# Shaping a minibinder for ribosomal protein bL28

Target, large ribosomal subunit protein bL28: MSKICQITGKKAMIGNNVSHSKRRTKRTFDLNLFNKKFYYVEQDCWISLSLCANGLRIINKKGLDAALNDAVAKGFCDWKSIKVIG

Starting minibinder, 71 residues: GEDDEDNPAFRRIMRLTREMREELSDEVHREAIRRLNRLINDDLLSDRQLTRAARAIRRAYEAVKEAEAQQ

The site lies mainly on target strands, where the aromatic Phe38, Tyr39 and Trp46 sit near Lys36, Lys37 and Asp44. The binder's first helix rests against Trp46, while its second runs along target residues 36 to 41 and reaches the target's helical Leu56 and Asn60.

All structures and outcomes here are computed predictions, untested by experiment. Each variant makes replacements in the working design, the best binder so far.

## 1. Positions 5, 33 and 37

Problem: What happens on changing Glu5 to Ile in the binder's opening loop, with Ile33 to Trp and Asn37 to Glu in its second helix?

Solution: Predicted binding is much weaker, and no reliable placement emerges. Asn37 originally hydrogen-bonds to the backbone of target Tyr39, while Ile33 lies against target Tyr39 and Val41. Glutamate lacks the amide's hydrogen-bond donor and tryptophan may crowd the surface, but their effects cannot be separated.

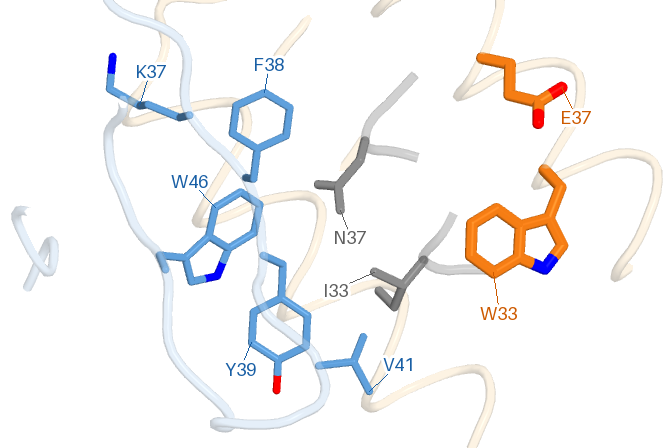
Asn37 to Glu and Ile33 to Trp are overlaid on the earlier pose, with old side chains gray, new ones orange, and target residues including Phe38, Tyr39 and Val41 blue. Each close-up shows one of several predicted models, with close polar atoms joined by dashes; only those that persist from model to model count as bonds in the text.

## 2. Positions 10, 13 and 37

Problem: How do Phe10 to Glu and Ile13 to Met in the first helix fare alongside Asn37 to Gly?

Solution: The calculation disfavors them and leaves the binder's position uncertain. Phe10 and Ile13 normally cover target Trp46, a job that charged glutamate probably does poorly. Glycine also removes the amide at 37 and may loosen the helix.

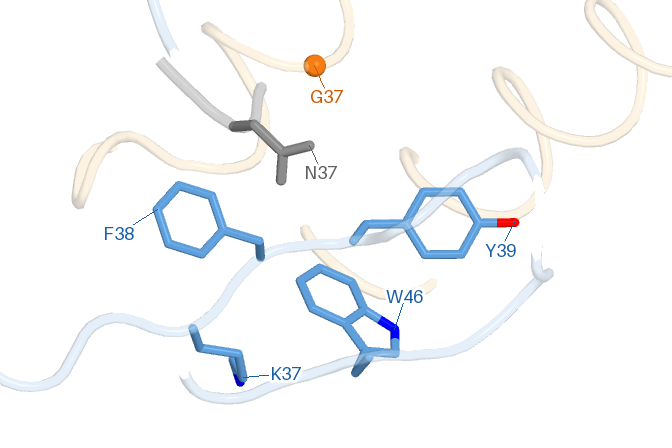
Asn37 to Gly appears beside target Phe38, Tyr39 and Trp46.

## 3. Positions 10, 33 and 41

Problem: What follows from Phe10 to Trp, Ile33 to Trp and, at the end of the second helix, Asn41 to Lys?

Solution: The variant is far less likely to bind, by the model, and docks in no definite way. Asn41 ordinarily hydrogen-bonds to the backbone of target Lys37. Lysine may lose that bond and repel target Lys36, while either tryptophan could be too large.

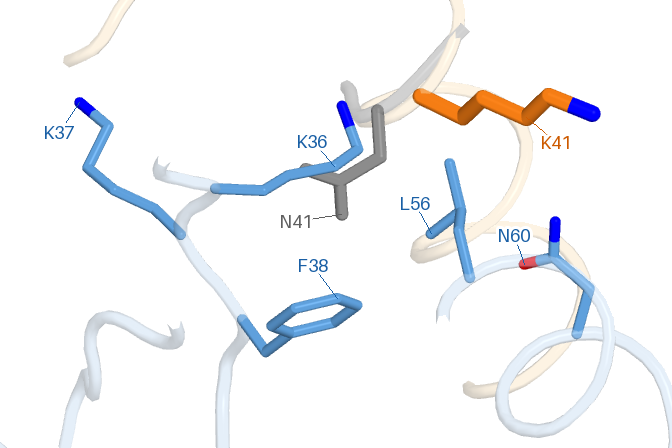
Asn41 to Lys is shown with target Lys36, Lys37 and Phe38.

## 4. Positions 5, 38 and 41

Problem: How does the binder respond to Glu5 to His, Arg38 to Asn and Asn41 to Val?

Solution: The predicted effect is strongly negative, with no dependable complex. In the working design, Glu5 touches target Ile85 and Arg38 touches target Asn60. Both contacts may suffer, and valine's side chain cannot make the hydrogen bond that Asn41 supplies.

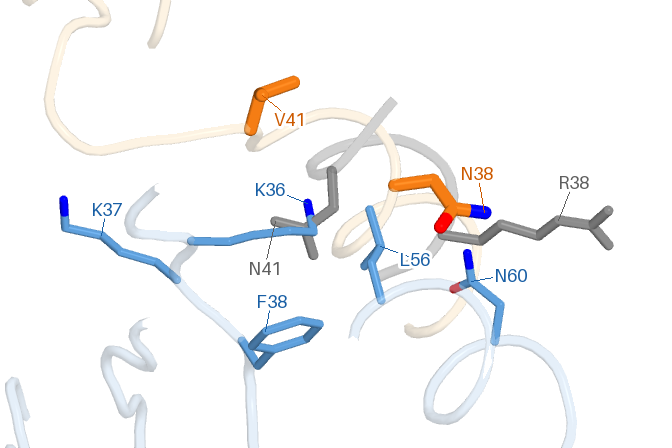
Asn41 to Val and Arg38 to Asn appear near target Lys37, Phe38 and Asn60.

## 5. Positions 4, 13 and 41

Problem: Asp4 to Gln, Ile13 to Leu and Asn41 to Asp change size little. What is their effect?

Solution: They are predicted to be very harmful, and the binding arrangement is unresolved. Glutamine lacks the charge for Asp4's salt bridge with target Lys37. Aspartate keeps Asn41's shape but cannot donate a hydrogen bond, which may matter beside the target backbone.

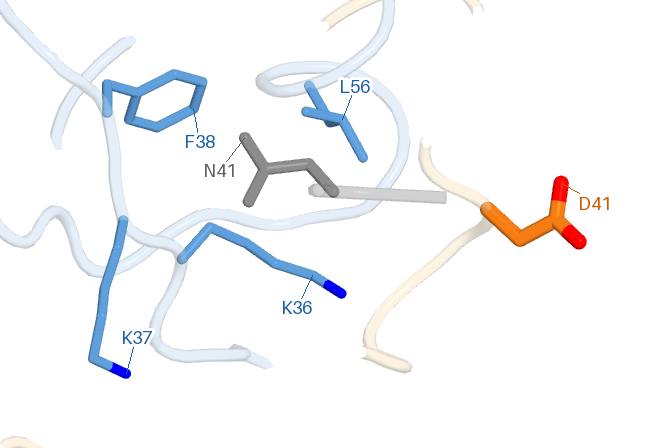
Asn41 to Asp is overlaid on the earlier pose beside target Lys36, Lys37, Phe38 and Leu56.

## 6. Positions 29 and 41

Problem: What do His29 to Trp and Asn41 to Tyr, both in the second helix, do?

Solution: Predicted binding is weaker, without a trustworthy placement. His29 only grazes target Tyr39 and Val41, whereas Asn41 nestles among target Lys36, Phe38 and Leu56. Tyrosine may fit that space poorly, though the tryptophan could also contribute.

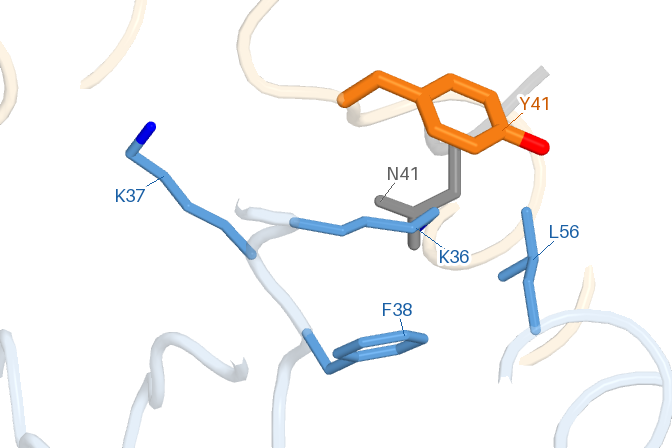
Asn41 to Tyr is drawn among target Lys36, Lys37, Phe38 and Leu56.

## 7. Positions 13, 37 and 38

Problem: Where do Ile13 to Ser, Asn37 to Asp and Arg38 to Gly lead?

Solution: This set is heavily disfavored by the calculation, which settles on no clear complex. Serine offers target Trp46 less nonpolar surface, aspartate may break the bond to the backbone of target Tyr39, and glycine leaves no side chain to meet target Asn60.

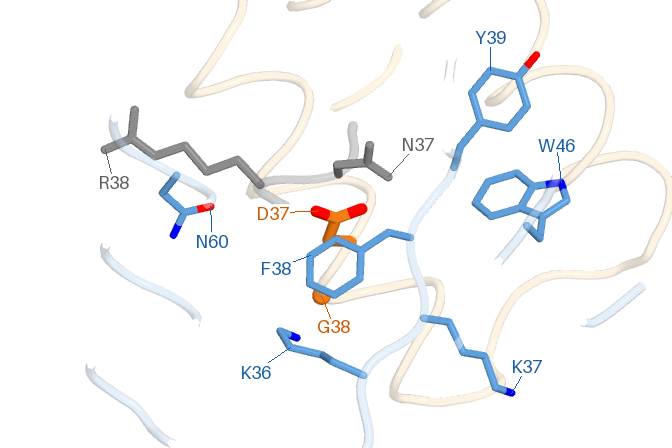
Asn37 to Asp and Arg38 to Gly are shown with target Phe38, Tyr39 and Asn60.

## 8. Positions 3, 29 and 43

Problem: What about His29 to Phe with two loop replacements, Asp3 to Val and Asp43 to Pro?

Solution: Predicted binding is much stronger, and this variant becomes the working design. Phe29 rests against target Tyr39 and Val41, which histidine only brushed, plausibly because a nonpolar ring suits that patch. Val3 hydrogen-bonds through its backbone to target Lys37, and binder Arg30 now touches target Val41.

There are losses too. Pro43 gives up the salt bridge to target Lys36, Asp4 leaves target Lys37, and Arg21 sits less closely against target Asp44. No single replacement can take credit for the net gain.

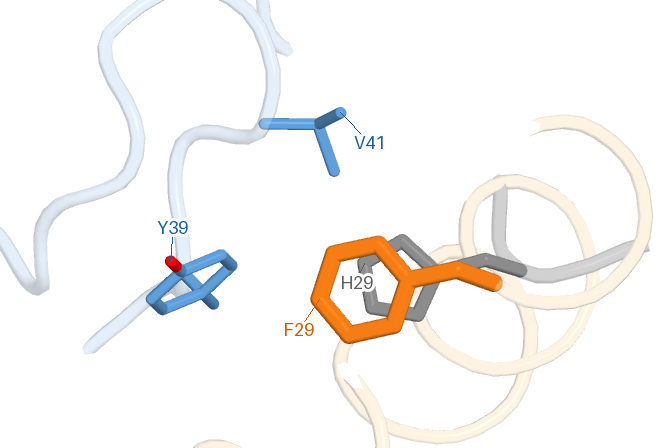
His29 to Phe appears with target Tyr39 and Val41.

## 9. Positions 17 and 51

Problem: Do Thr17 to Val in the first helix and Thr51 to Ile in the third make a difference?

Solution: The predicted effect is about neutral, so the working design stays. Valine resembles threonine in shape and still meets target Tyr39 and Trp46, suggesting that the hydroxyl is dispensable. Position 51 remains off the interface, while binder Arg30 and Leu36 lose touch with target Val41 and Trp46, respectively.

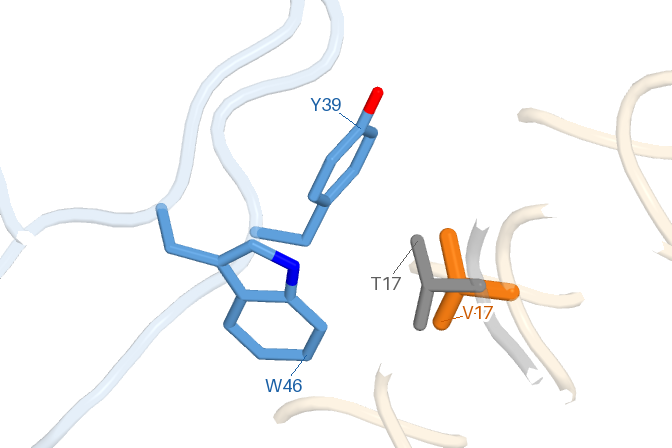
Thr17 to Val is shown beside target Tyr39 and Trp46.

## 10. Positions 5, 13 and 36

Problem: What results from Glu5 to Ala and Ile13 to Ala, with Leu36 to Phe in the second helix?

Solution: By the model, this variant is much less likely to bind. Ala5 loses the salt bridge that Glu5 now makes with target Lys83, and Ala13 hardly reaches target Trp46. Phe36 touches that tryptophan as leucine does. The shortened side chains plausibly explain the drop, although the added bulk may also cost something.

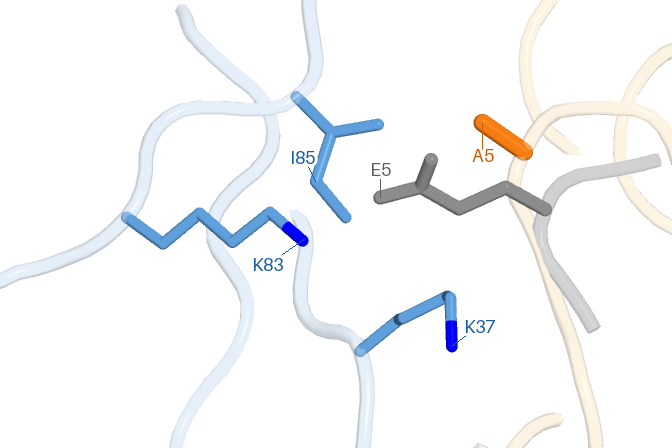
Glu5 to Ala appears with target Lys37, Lys83 and Ile85.

## 11. Positions 2, 10 and 37

Problem: How do Glu2 to Met, Phe10 to Met and Asn37 to Asp turn out?

Solution: The combination is predicted to be very harmful, and the binder cannot be placed reliably. It removes Glu2, which hydrogen-bonds to the backbone of target Asn35, and the ring lying against target Lys37 and Trp46. An acid again replaces Asn37's amide. Any of these could be responsible.

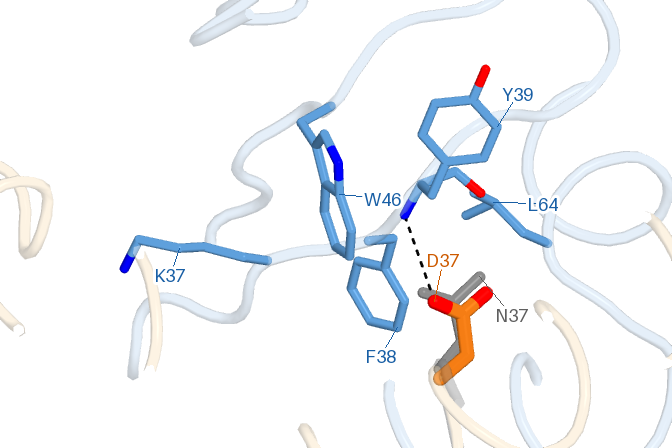
Asn37 to Asp is drawn near target Lys37, Phe38, Tyr39 and Trp46.

## 12. Positions 2 and 33

Problem: Glu2 to Asp and Ile33 to Val each remove one carbon. What follows?

Solution: The predicted effect is positive, and both replacements are carried forward. Val33 keeps its contact with target Tyr39 and Val41, while Asp2 has no steady hold on target Asn35 in this prediction. Valine may fit more comfortably beside binder Phe29, but the contacts do not explain the gain.

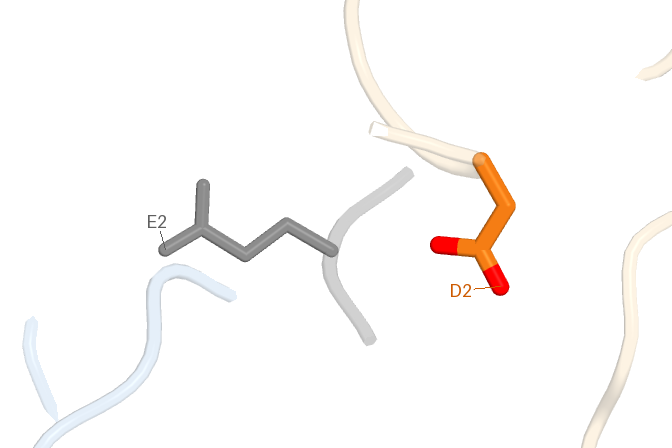
Glu2 to Asp is shown with the old binder overlaid on the new pose and no target residue close enough to draw.

## 13. Positions 6 and 64

Problem: What comes of Asp6 to Asn in the opening loop and Val64 to Ala in the third helix?

Solution: The calculation favors the pair, which joins the working design. Neither position steadily touches the target before or after. An indirect effect is possible, since alanine suits helices better than valine and asparagine removes a charge from a very acidic loop.

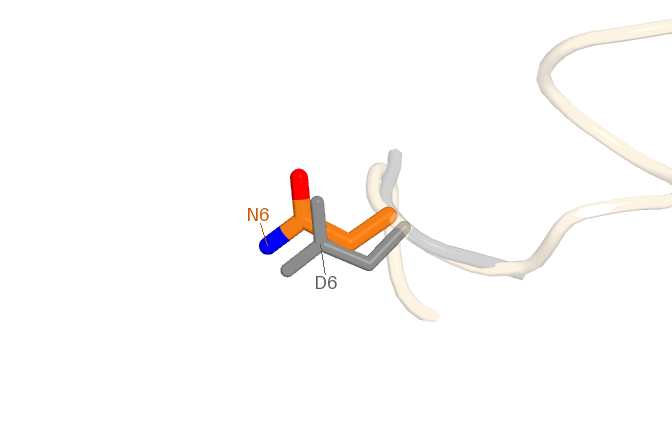
Asp6 to Asn appears with no target residue near enough to show.

## 14. Positions 14 and 62

Problem: How do Met14 to Arg in the first helix and Glu62 to Leu in the third fare?

Solution: Predicted binding is weaker. Arg14 still meets target Trp46, but may cover it less well than nonpolar methionine. Elsewhere, Asp2 and Pro43 lose the contacts they make in the current working design with target Asn35 and Leu56, respectively.

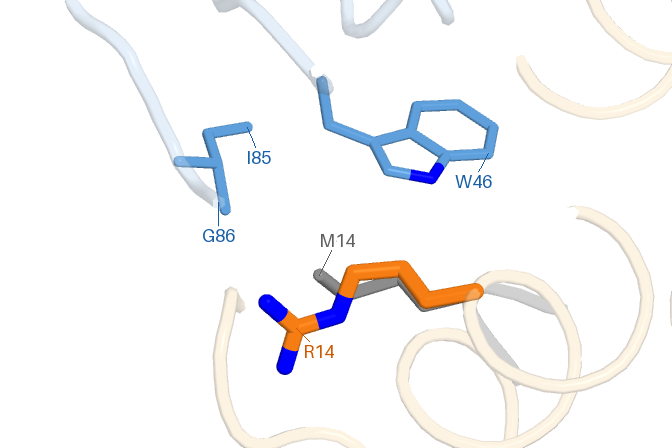
Met14 to Arg is shown with target Trp46, Ile85 and Gly86.

## 15. Positions 7 and 50

Problem: What is the effect of Asn7 to Ser in the opening loop with Leu50 to Ile in the third helix?

Solution: The variant is less likely to bind, by the model. Neither position has a lasting target contact in either form. Target Leu56 trades binder Pro43 for Asn41, suggesting a small shift, but the cause of the decline is unclear.

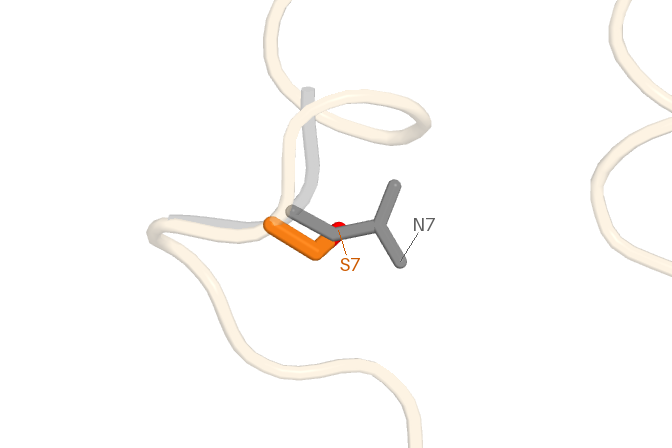
Asn7 to Ser is drawn without any nearby target residue.

## 16. Positions 12 and 14

Problem: What happens when Met14 to Arg is paired with Arg12 to Leu in the same helix?

Solution: The predicted effect is negative. Position 12 stays off the interface and Arg14 touches target Trp46. Asn41 gains a backbone hydrogen bond to target Lys36, but Asp2 loses its bond to target Asn35 and Pro43 leaves target Leu56. Arg14 is common to this variant and variant 14, which casts suspicion on it without isolating it.

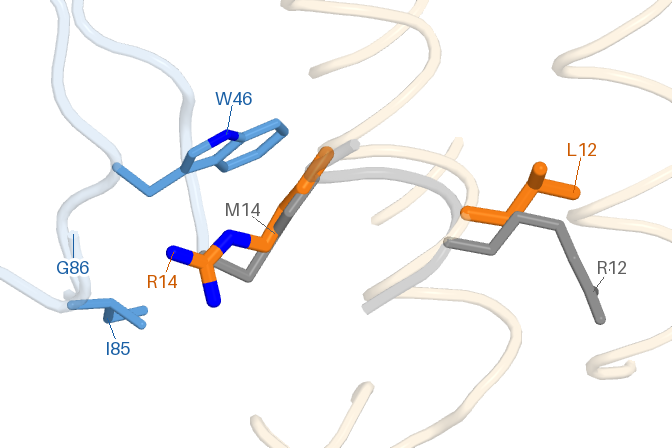
Met14 to Arg and Arg12 to Leu appear with target Trp46, Ile85 and Gly86.

## What the predictions favor

The best design overall is variant 13: GDVDENNPAFRRIMRLTREMREELSDEVFREAVRRLNRLINDPLLSDRQLTRAARAIRRAYEAAKEAEAQQ

It carries Glu2 to Asp, Asp3 to Val, Asp6 to Asn, His29 to Phe, Ile33 to Val, Asp43 to Pro and Val64 to Ala. Its predicted binding is much stronger than the starting design's, and its interface is modelled with confidence.

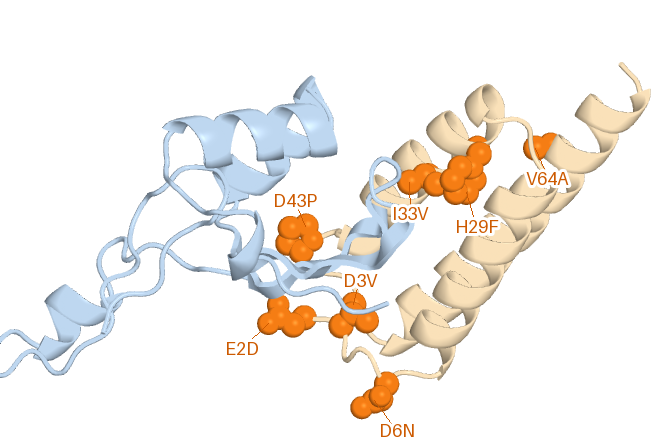
The final complex shows the target in pale blue and the binder in pale orange, with side chains that differ from the start as orange spheres.

The predictions favor nonpolar cover for the target's aromatic residues. Binder Phe10, Ile13, Met14, Leu36 and Ile40 surround target Trp46, while Phe29 and the compact Val33 meet target Tyr39 and Val41. Between these patches, binder position 17 accepts threonine or valine.

They also favor keeping asparagine at binder positions 37 and 41, where it hydrogen-bonds to the target's strand backbone. Every variant replacing either is disfavored, though always with other replacements present. Around the edge, binder Glu5, Arg21 and Arg30 pair with target Lys83, Asp44 and Glu42, respectively, and the binder's loop backbones bond to target Lys36 and Lys37.

By these predictions, a design should avoid giving up either asparagine, trimming Glu5 and Ile13 together, or putting charge at positions 10 and 14 against the target's Trp46.